# Mutating a minibinder against a Sulfurimonas beta-lactamase

A methionine marked the site on the target, a beta-lactamase from Sulfurimonas, lying beneath neighbouring hydrophobic side chains of the starting binder. This 65-residue minibinder met the target through two helices and their connecting loop.

Target sequence: MKKLMTILLLLTSILYASSDAAMDAINAGNYKKAFSILDTKAKHGNINATYNLSLMYYNGYGVDQNISKAAQLLEVAAKAGHKKAVQNVGRIYMQAMDFDKAALWLEQNAKEGDIGAYYLLSEIYVEQEKFKKAKQWAKKAIEAGSQEASILWKEYNLQNY

Starting binder: RRRRRRRRRRRRYRFILRMLRYFLKHDDDDDDDDDDGEIDFYGPQAIGQMKQFAKLLEKLLEEDE

All structures and binding effects were computed, not measured. In each round, a script mutated the parent, the best design up to that point.

## Round 1: H26E, D30R

With H26E and D30R, predicted binding improved on the parent. In the first helix, binder His26 had grazed target Glu148, whereas Glu26 formed a salt bridge with target Arg91. In the loop, binder Asp30 had no steady partner, and Arg30 only brushed target Asn88. The salt bridge was the likelier cause, though neither mutation was tested alone. Both were carried forward.

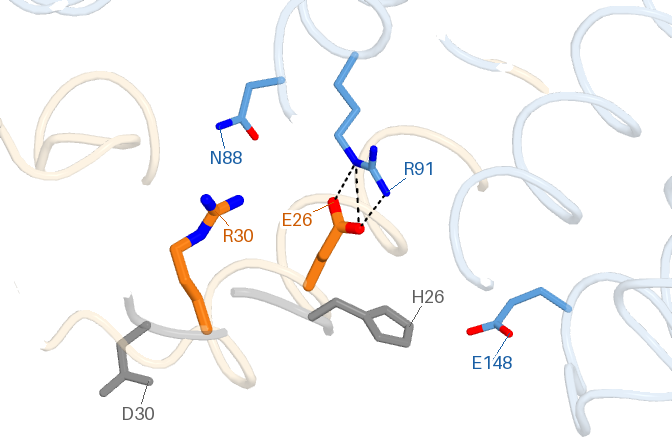
H26E and D30R near target Asn88, Arg91 and Glu148, with old side chains gray, new ones orange and target residues blue. These views use one predicted model apiece and draw its polar contacts as dashes; the text counts only contacts that most of the models share.

## Round 2: M19L, F23G

For the M19L/F23G variant, predicted affinity declined sharply. In the parent's first helix, Met19 lay against target Met94, and Phe23 against target Arg91, Gln95 and Leu120. The variant could not be placed reliably. Glycine removes the ring and tends to destabilize helices, either of which may have contributed.

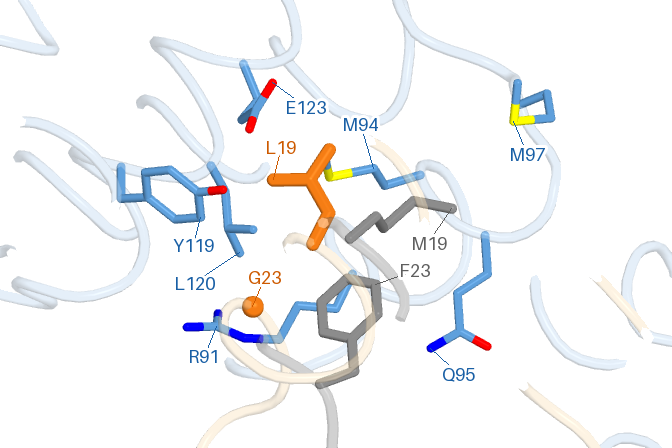
M19L and F23G, laid onto the parent's pose, near target Arg91, Met94, Gln95 and Leu120.

## Round 3: Y22H, F41I

Y22H with F41I came out about level with the parent in the model. In the first helix, His22 retained tyrosine's contacts with target Tyr119 and Leu120 but not Glu148. In the loop, Ile41 reproduced phenylalanine's packing against target Leu55, Asn88 and Ile92, suggesting that a ring was unnecessary there. The parent was retained.

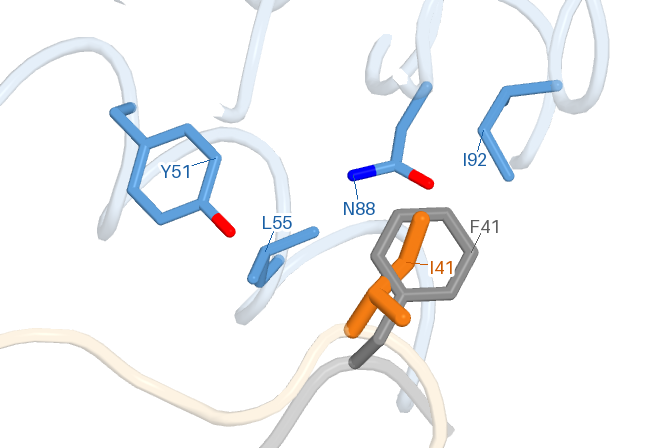
F41I beside target Leu55, Asn88 and Ile92.

## Round 4: F41I, A46I

F41I and A46I gave a likely better binder than the parent, as modelled. Ile41 again preserved the loop's contacts. In the second helix, binder Ala46 had scarcely reached target Tyr58 and Asn59, while the larger Ile46 rested against both. This added packing plausibly explained the gain, and both mutations were kept.

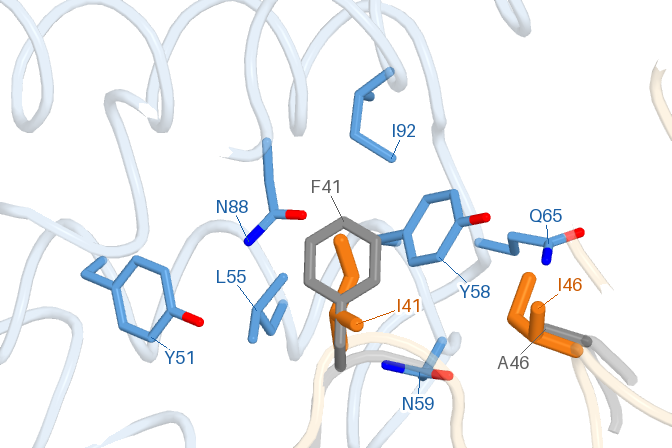
F41I and A46I among target Leu55, Tyr58, Asn59 and Ile92.

## Round 5: Y22F, I39L

The prediction for Y22F with I39L was enhanced binding. Binder Phe22, lacking the hydroxyl, kept tyrosine's partners and added target Gly116. In the loop, Leu39 lost target Met23 but still met target Ile26, Asn52, Leu55 and Met56, and its backbone gained a hydrogen bond to target Tyr51. Either could have helped, and both entered the parent.

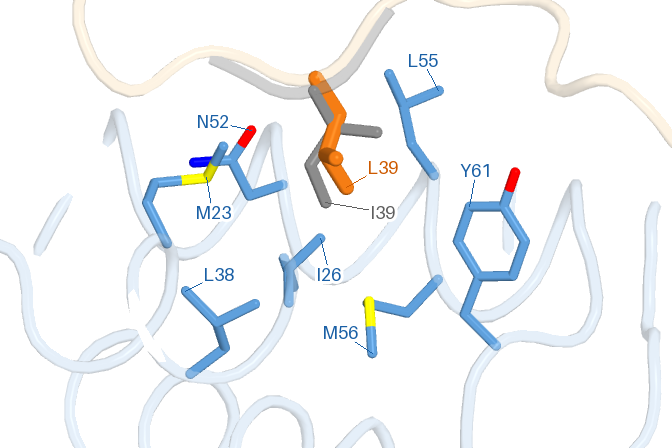
I39L among target Met23, Ile26, Asn52, Leu55 and Met56.

## Round 6: L39F, I46L

Relative to the parent, L39F and I46L appeared to disfavor the modelled complex. Binder Phe39 touched only target Asn52, giving up leucine's hydrophobic contacts and backbone hydrogen bonds, perhaps because the rigid ring did not fit. Binder Leu46 kept target Tyr58 but lost Asn59.

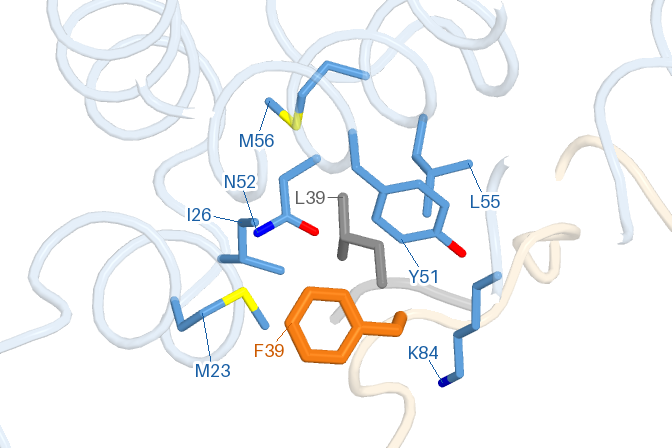
L39F near target Ile26, Asn52, Leu55 and Met56.

## Round 7: F15V, M19E, R30L

With F15V, M19E and R30L, predicted binding deteriorated greatly. The parent's Phe15, in the first helix, had covered target Met94, Met97 and Phe99, while Met19 met target Met94, Tyr119, Leu120 and Glu123. Binder Arg30 had been peripheral. No dependable pose emerged, but shrinking the ring and placing a carboxylate by this greasy, acid-edged patch were both plausible causes.

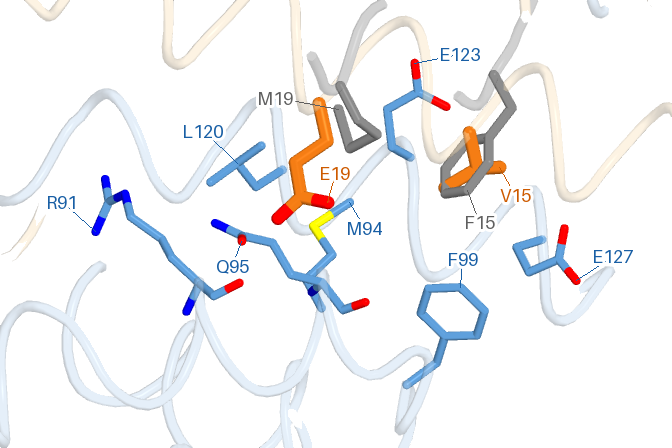
F15V and M19E near target Met94, Phe99, Leu120 and Glu123.

## Round 8: R12K, E26W

For the R12K/E26W variant, computed affinity fell steeply. In the first helix, Lys12 did not maintain arginine's salt bridge to target Glu127, despite its equal charge. Binder Trp26 lay against target Arg91 but could not replace glutamate's salt bridge. Losing these charge pairs, along with that between binder Arg14 and target Glu155, probably accounted for the fall.

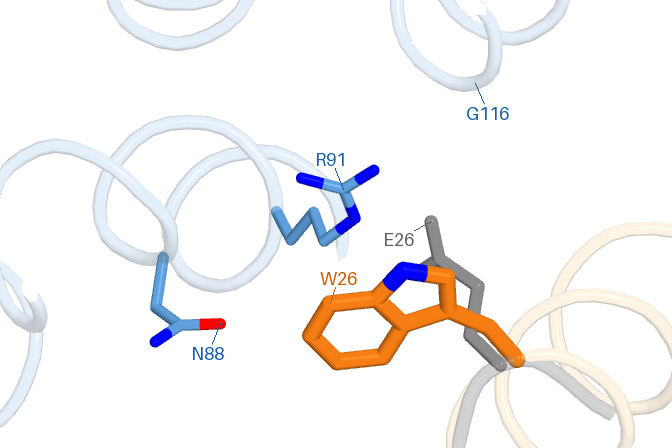
E26W near target Asn88, Arg91 and Gly116.

## Round 9: R12L, Y42T

R12L with Y42T was predicted to come out behind the parent. Uncharged binder Leu12 lost the salt bridge to target Glu127. In the loop, Thr42 still touched target Tyr58 but lacked tyrosine's hydrogen bond to target Gln95, presumably being too short.

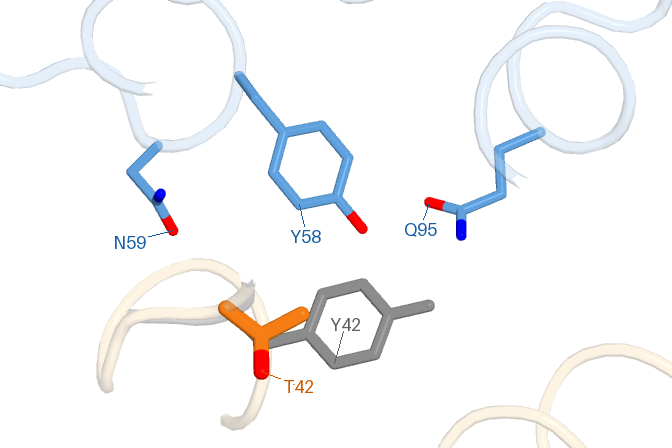
Y42T near target Tyr58, Asn59 and Gln95.

## Round 10: L39M, Y42R

L39M and Y42R made a much poorer predicted binder than the parent. Binder Met39 extended to target Met23 and Tyr61 but lost the backbone hydrogen bond to target Tyr51. Binder Arg42 hydrogen-bonded to target Tyr58 instead of Gln95. These modest shifts did not explain so large a decline.

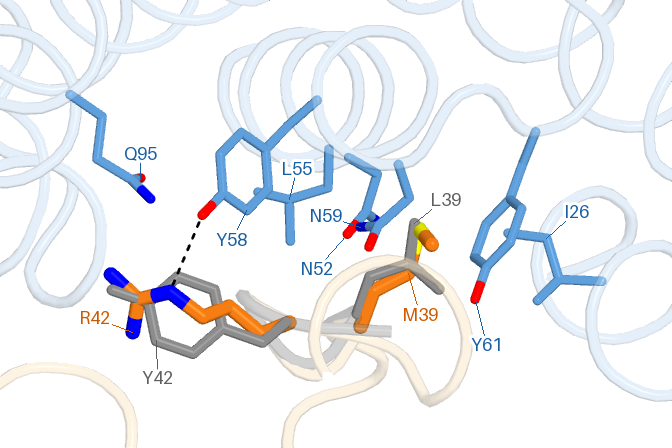
L39M and Y42R near target Asn52, Leu55, Tyr58, Tyr61 and Gln95.

## Round 11: F15H, L39V

The prediction for F15H with L39V was greatly reduced binding. Binder His15 hydrogen-bonded to target Glu123 but no longer covered target Met94, Met97 or Phe99. The shorter binder Val39 reached target Tyr61 but lost Ile26, Met56 and the backbone bond to Tyr51. The new contacts apparently could not offset the lost hydrophobic packing.

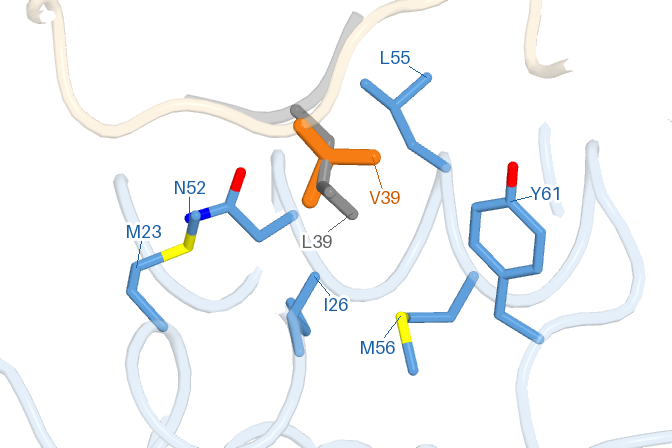
L39V near target Ile26, Leu55, Met56 and Tyr61.

## Round 12: F23Y, R30M

Relative to the parent, F23Y and R30M seemed to disfavor binding in the model. Binder Tyr23 kept the ring's packing and added a hydrogen bond to the backbone of target Arg91. Binder Met30 lost only a glancing contact with target Asn88. The contacts offered no clear explanation.

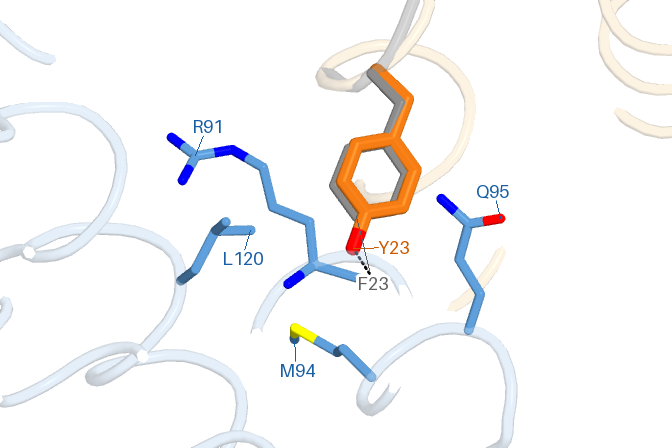
F23Y beside target Arg91, Gln95 and Leu120.

## Round 13: E38R, Y42Q

With E38R and Y42Q, predicted binding weakened. In the loop, Glu38 had formed a salt bridge with target Lys84 and a hydrogen bond with target His82. Arg38 lay against target Met23 and Asn27 instead, possibly repelled by the lysine, and the loop's backbone bonds to target Tyr51 and Asn52 disappeared. Binder Gln42 lost the bond to target Gln95.

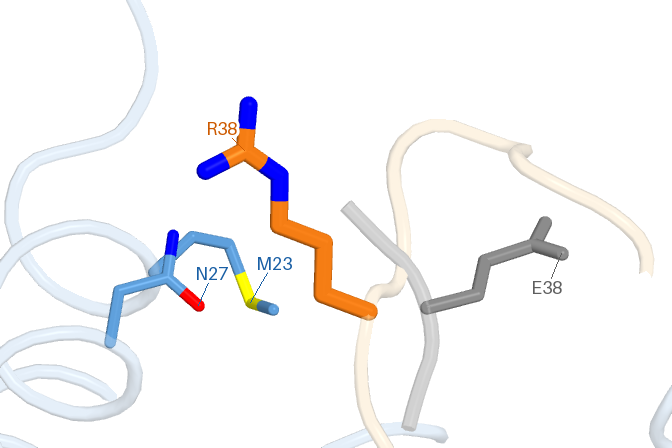
E38R near target Met23 and Asn27, with the old binder laid onto the new pose.

## Round 14: I41S, Y42F, Q45L

For the I41S/Y42F/Q45L variant, predicted affinity dropped markedly. Small, polar binder Ser41 only skimmed the surface where isoleucine had packed against target Asn88 and Ile92. Binder Phe42 stayed on target Tyr58 but had no hydroxyl for Gln95. In the second helix, Leu45 grazed target Asn59 as glutamine had, so the loop mutations were the likelier causes.

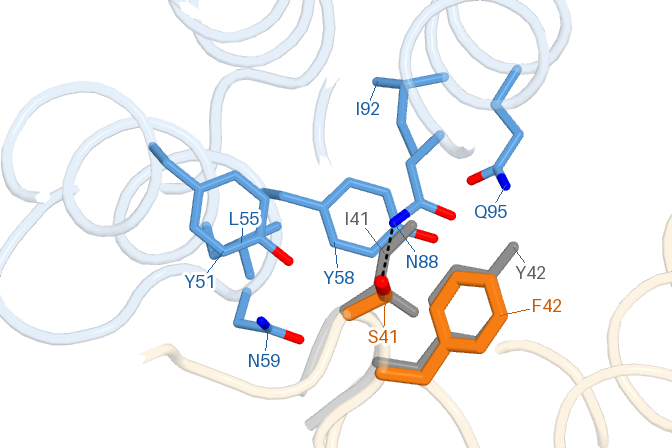
I41S and Y42F near target Tyr58, Asn88, Ile92 and Gln95.

## Round 15: F23P, I46E

F23P with I46E was expected to bind far more weakly than the parent. The model found no trustworthy pose. Proline removed the binder ring that had met target Arg91, Gln95 and Leu120, and may have disrupted the first helix. Glutamate put a charge where binder Ile46 had packed against target Tyr58 and Asn59.

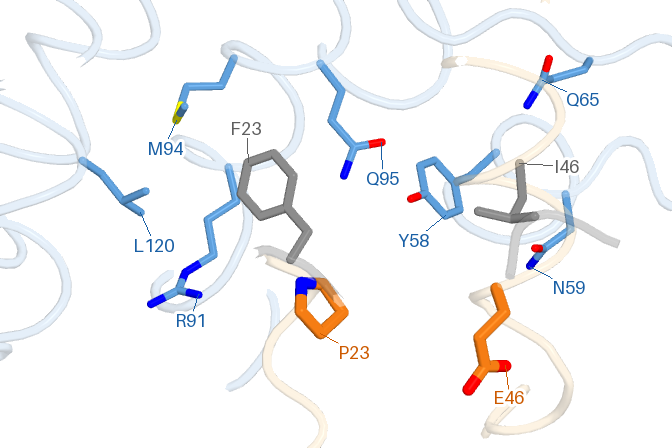
F23P and I46E near target Tyr58, Asn59, Arg91, Gln95 and Leu120.

## Round 16: D27A, G43S, Q45V

D27A, G43S and Q45V produced a better predicted binder than the parent. Binder position 27, in the first helix, made no steady contact before or after. In the loop, Ser43 hydrogen-bonded to target Asn59, as glycine's backbone had. Binder Val45 gained packing against target Tyr61, and binder Arg30 now engaged target Gln87 and Asn88. These additions may have driven the gain, and all three mutations were kept.

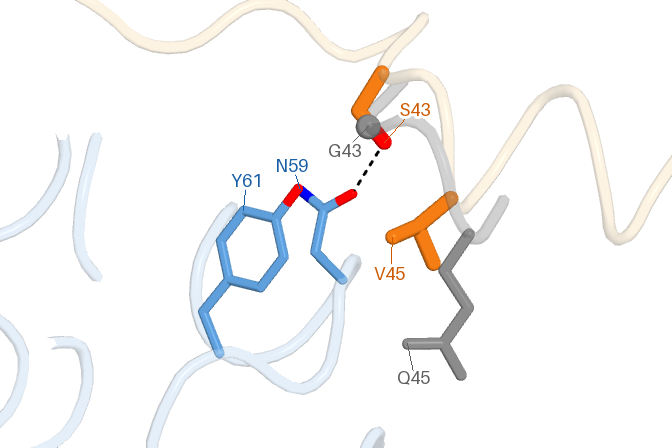
G43S and Q45V beside target Asn59 and Tyr61.

## The best design and what the target favored

The round 16 design was the best overall, with a confidently modelled interface and far better predicted binding than the start. It carried Y22F, H26E, D27A, D30R, I39L, F41I, G43S, Q45V and A46I.

Final binder: RRRRRRRRRRRRYRFILRMLRFFLKEADDRDDDDDDGELDIYSPVIIGQMKQFAKLLEKLLEEDE

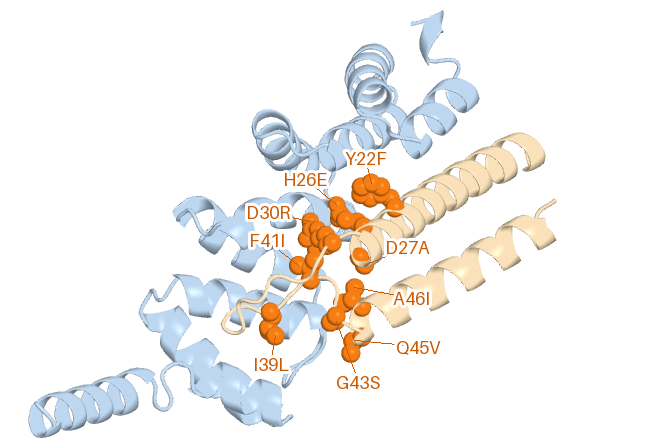
The final complex, with the target pale blue, the binder pale orange and side chains changed from the start as orange spheres.

Because mutations were tested in groups, preferences at single positions remained inferences. Along the binder's first helix, the predictions favored a hydrophobic face: Phe15 and Met19 over target Met94, and Phe22 and Phe23 around target Leu120. Complementary charges flanked it, notably binder Arg12 with target Glu127 and binder Glu26 with target Arg91.

In the binder's loop, they favored Arg30 near target Asn88, an acid at 38 for target Lys84, and leucine at 39 for target Ile26 and Leu55. Position 41 took isoleucine or phenylalanine against target Ile92. Every variant replacing binder Tyr42 fared worse, although its bond to target Gln95 was not evident in the final model. In the second helix, branched Val45 and Ile46 suited target Tyr61 and Tyr58, respectively.

The predictions argued against small or polar replacements at binder positions 15 and 41, acids at 19 or 46, glycine or proline at 23, and phenylalanine, methionine or valine at 39. Above all, they disfavored designs that gave up the salt bridges or traded hydrophobic packing for a new hydrogen bond.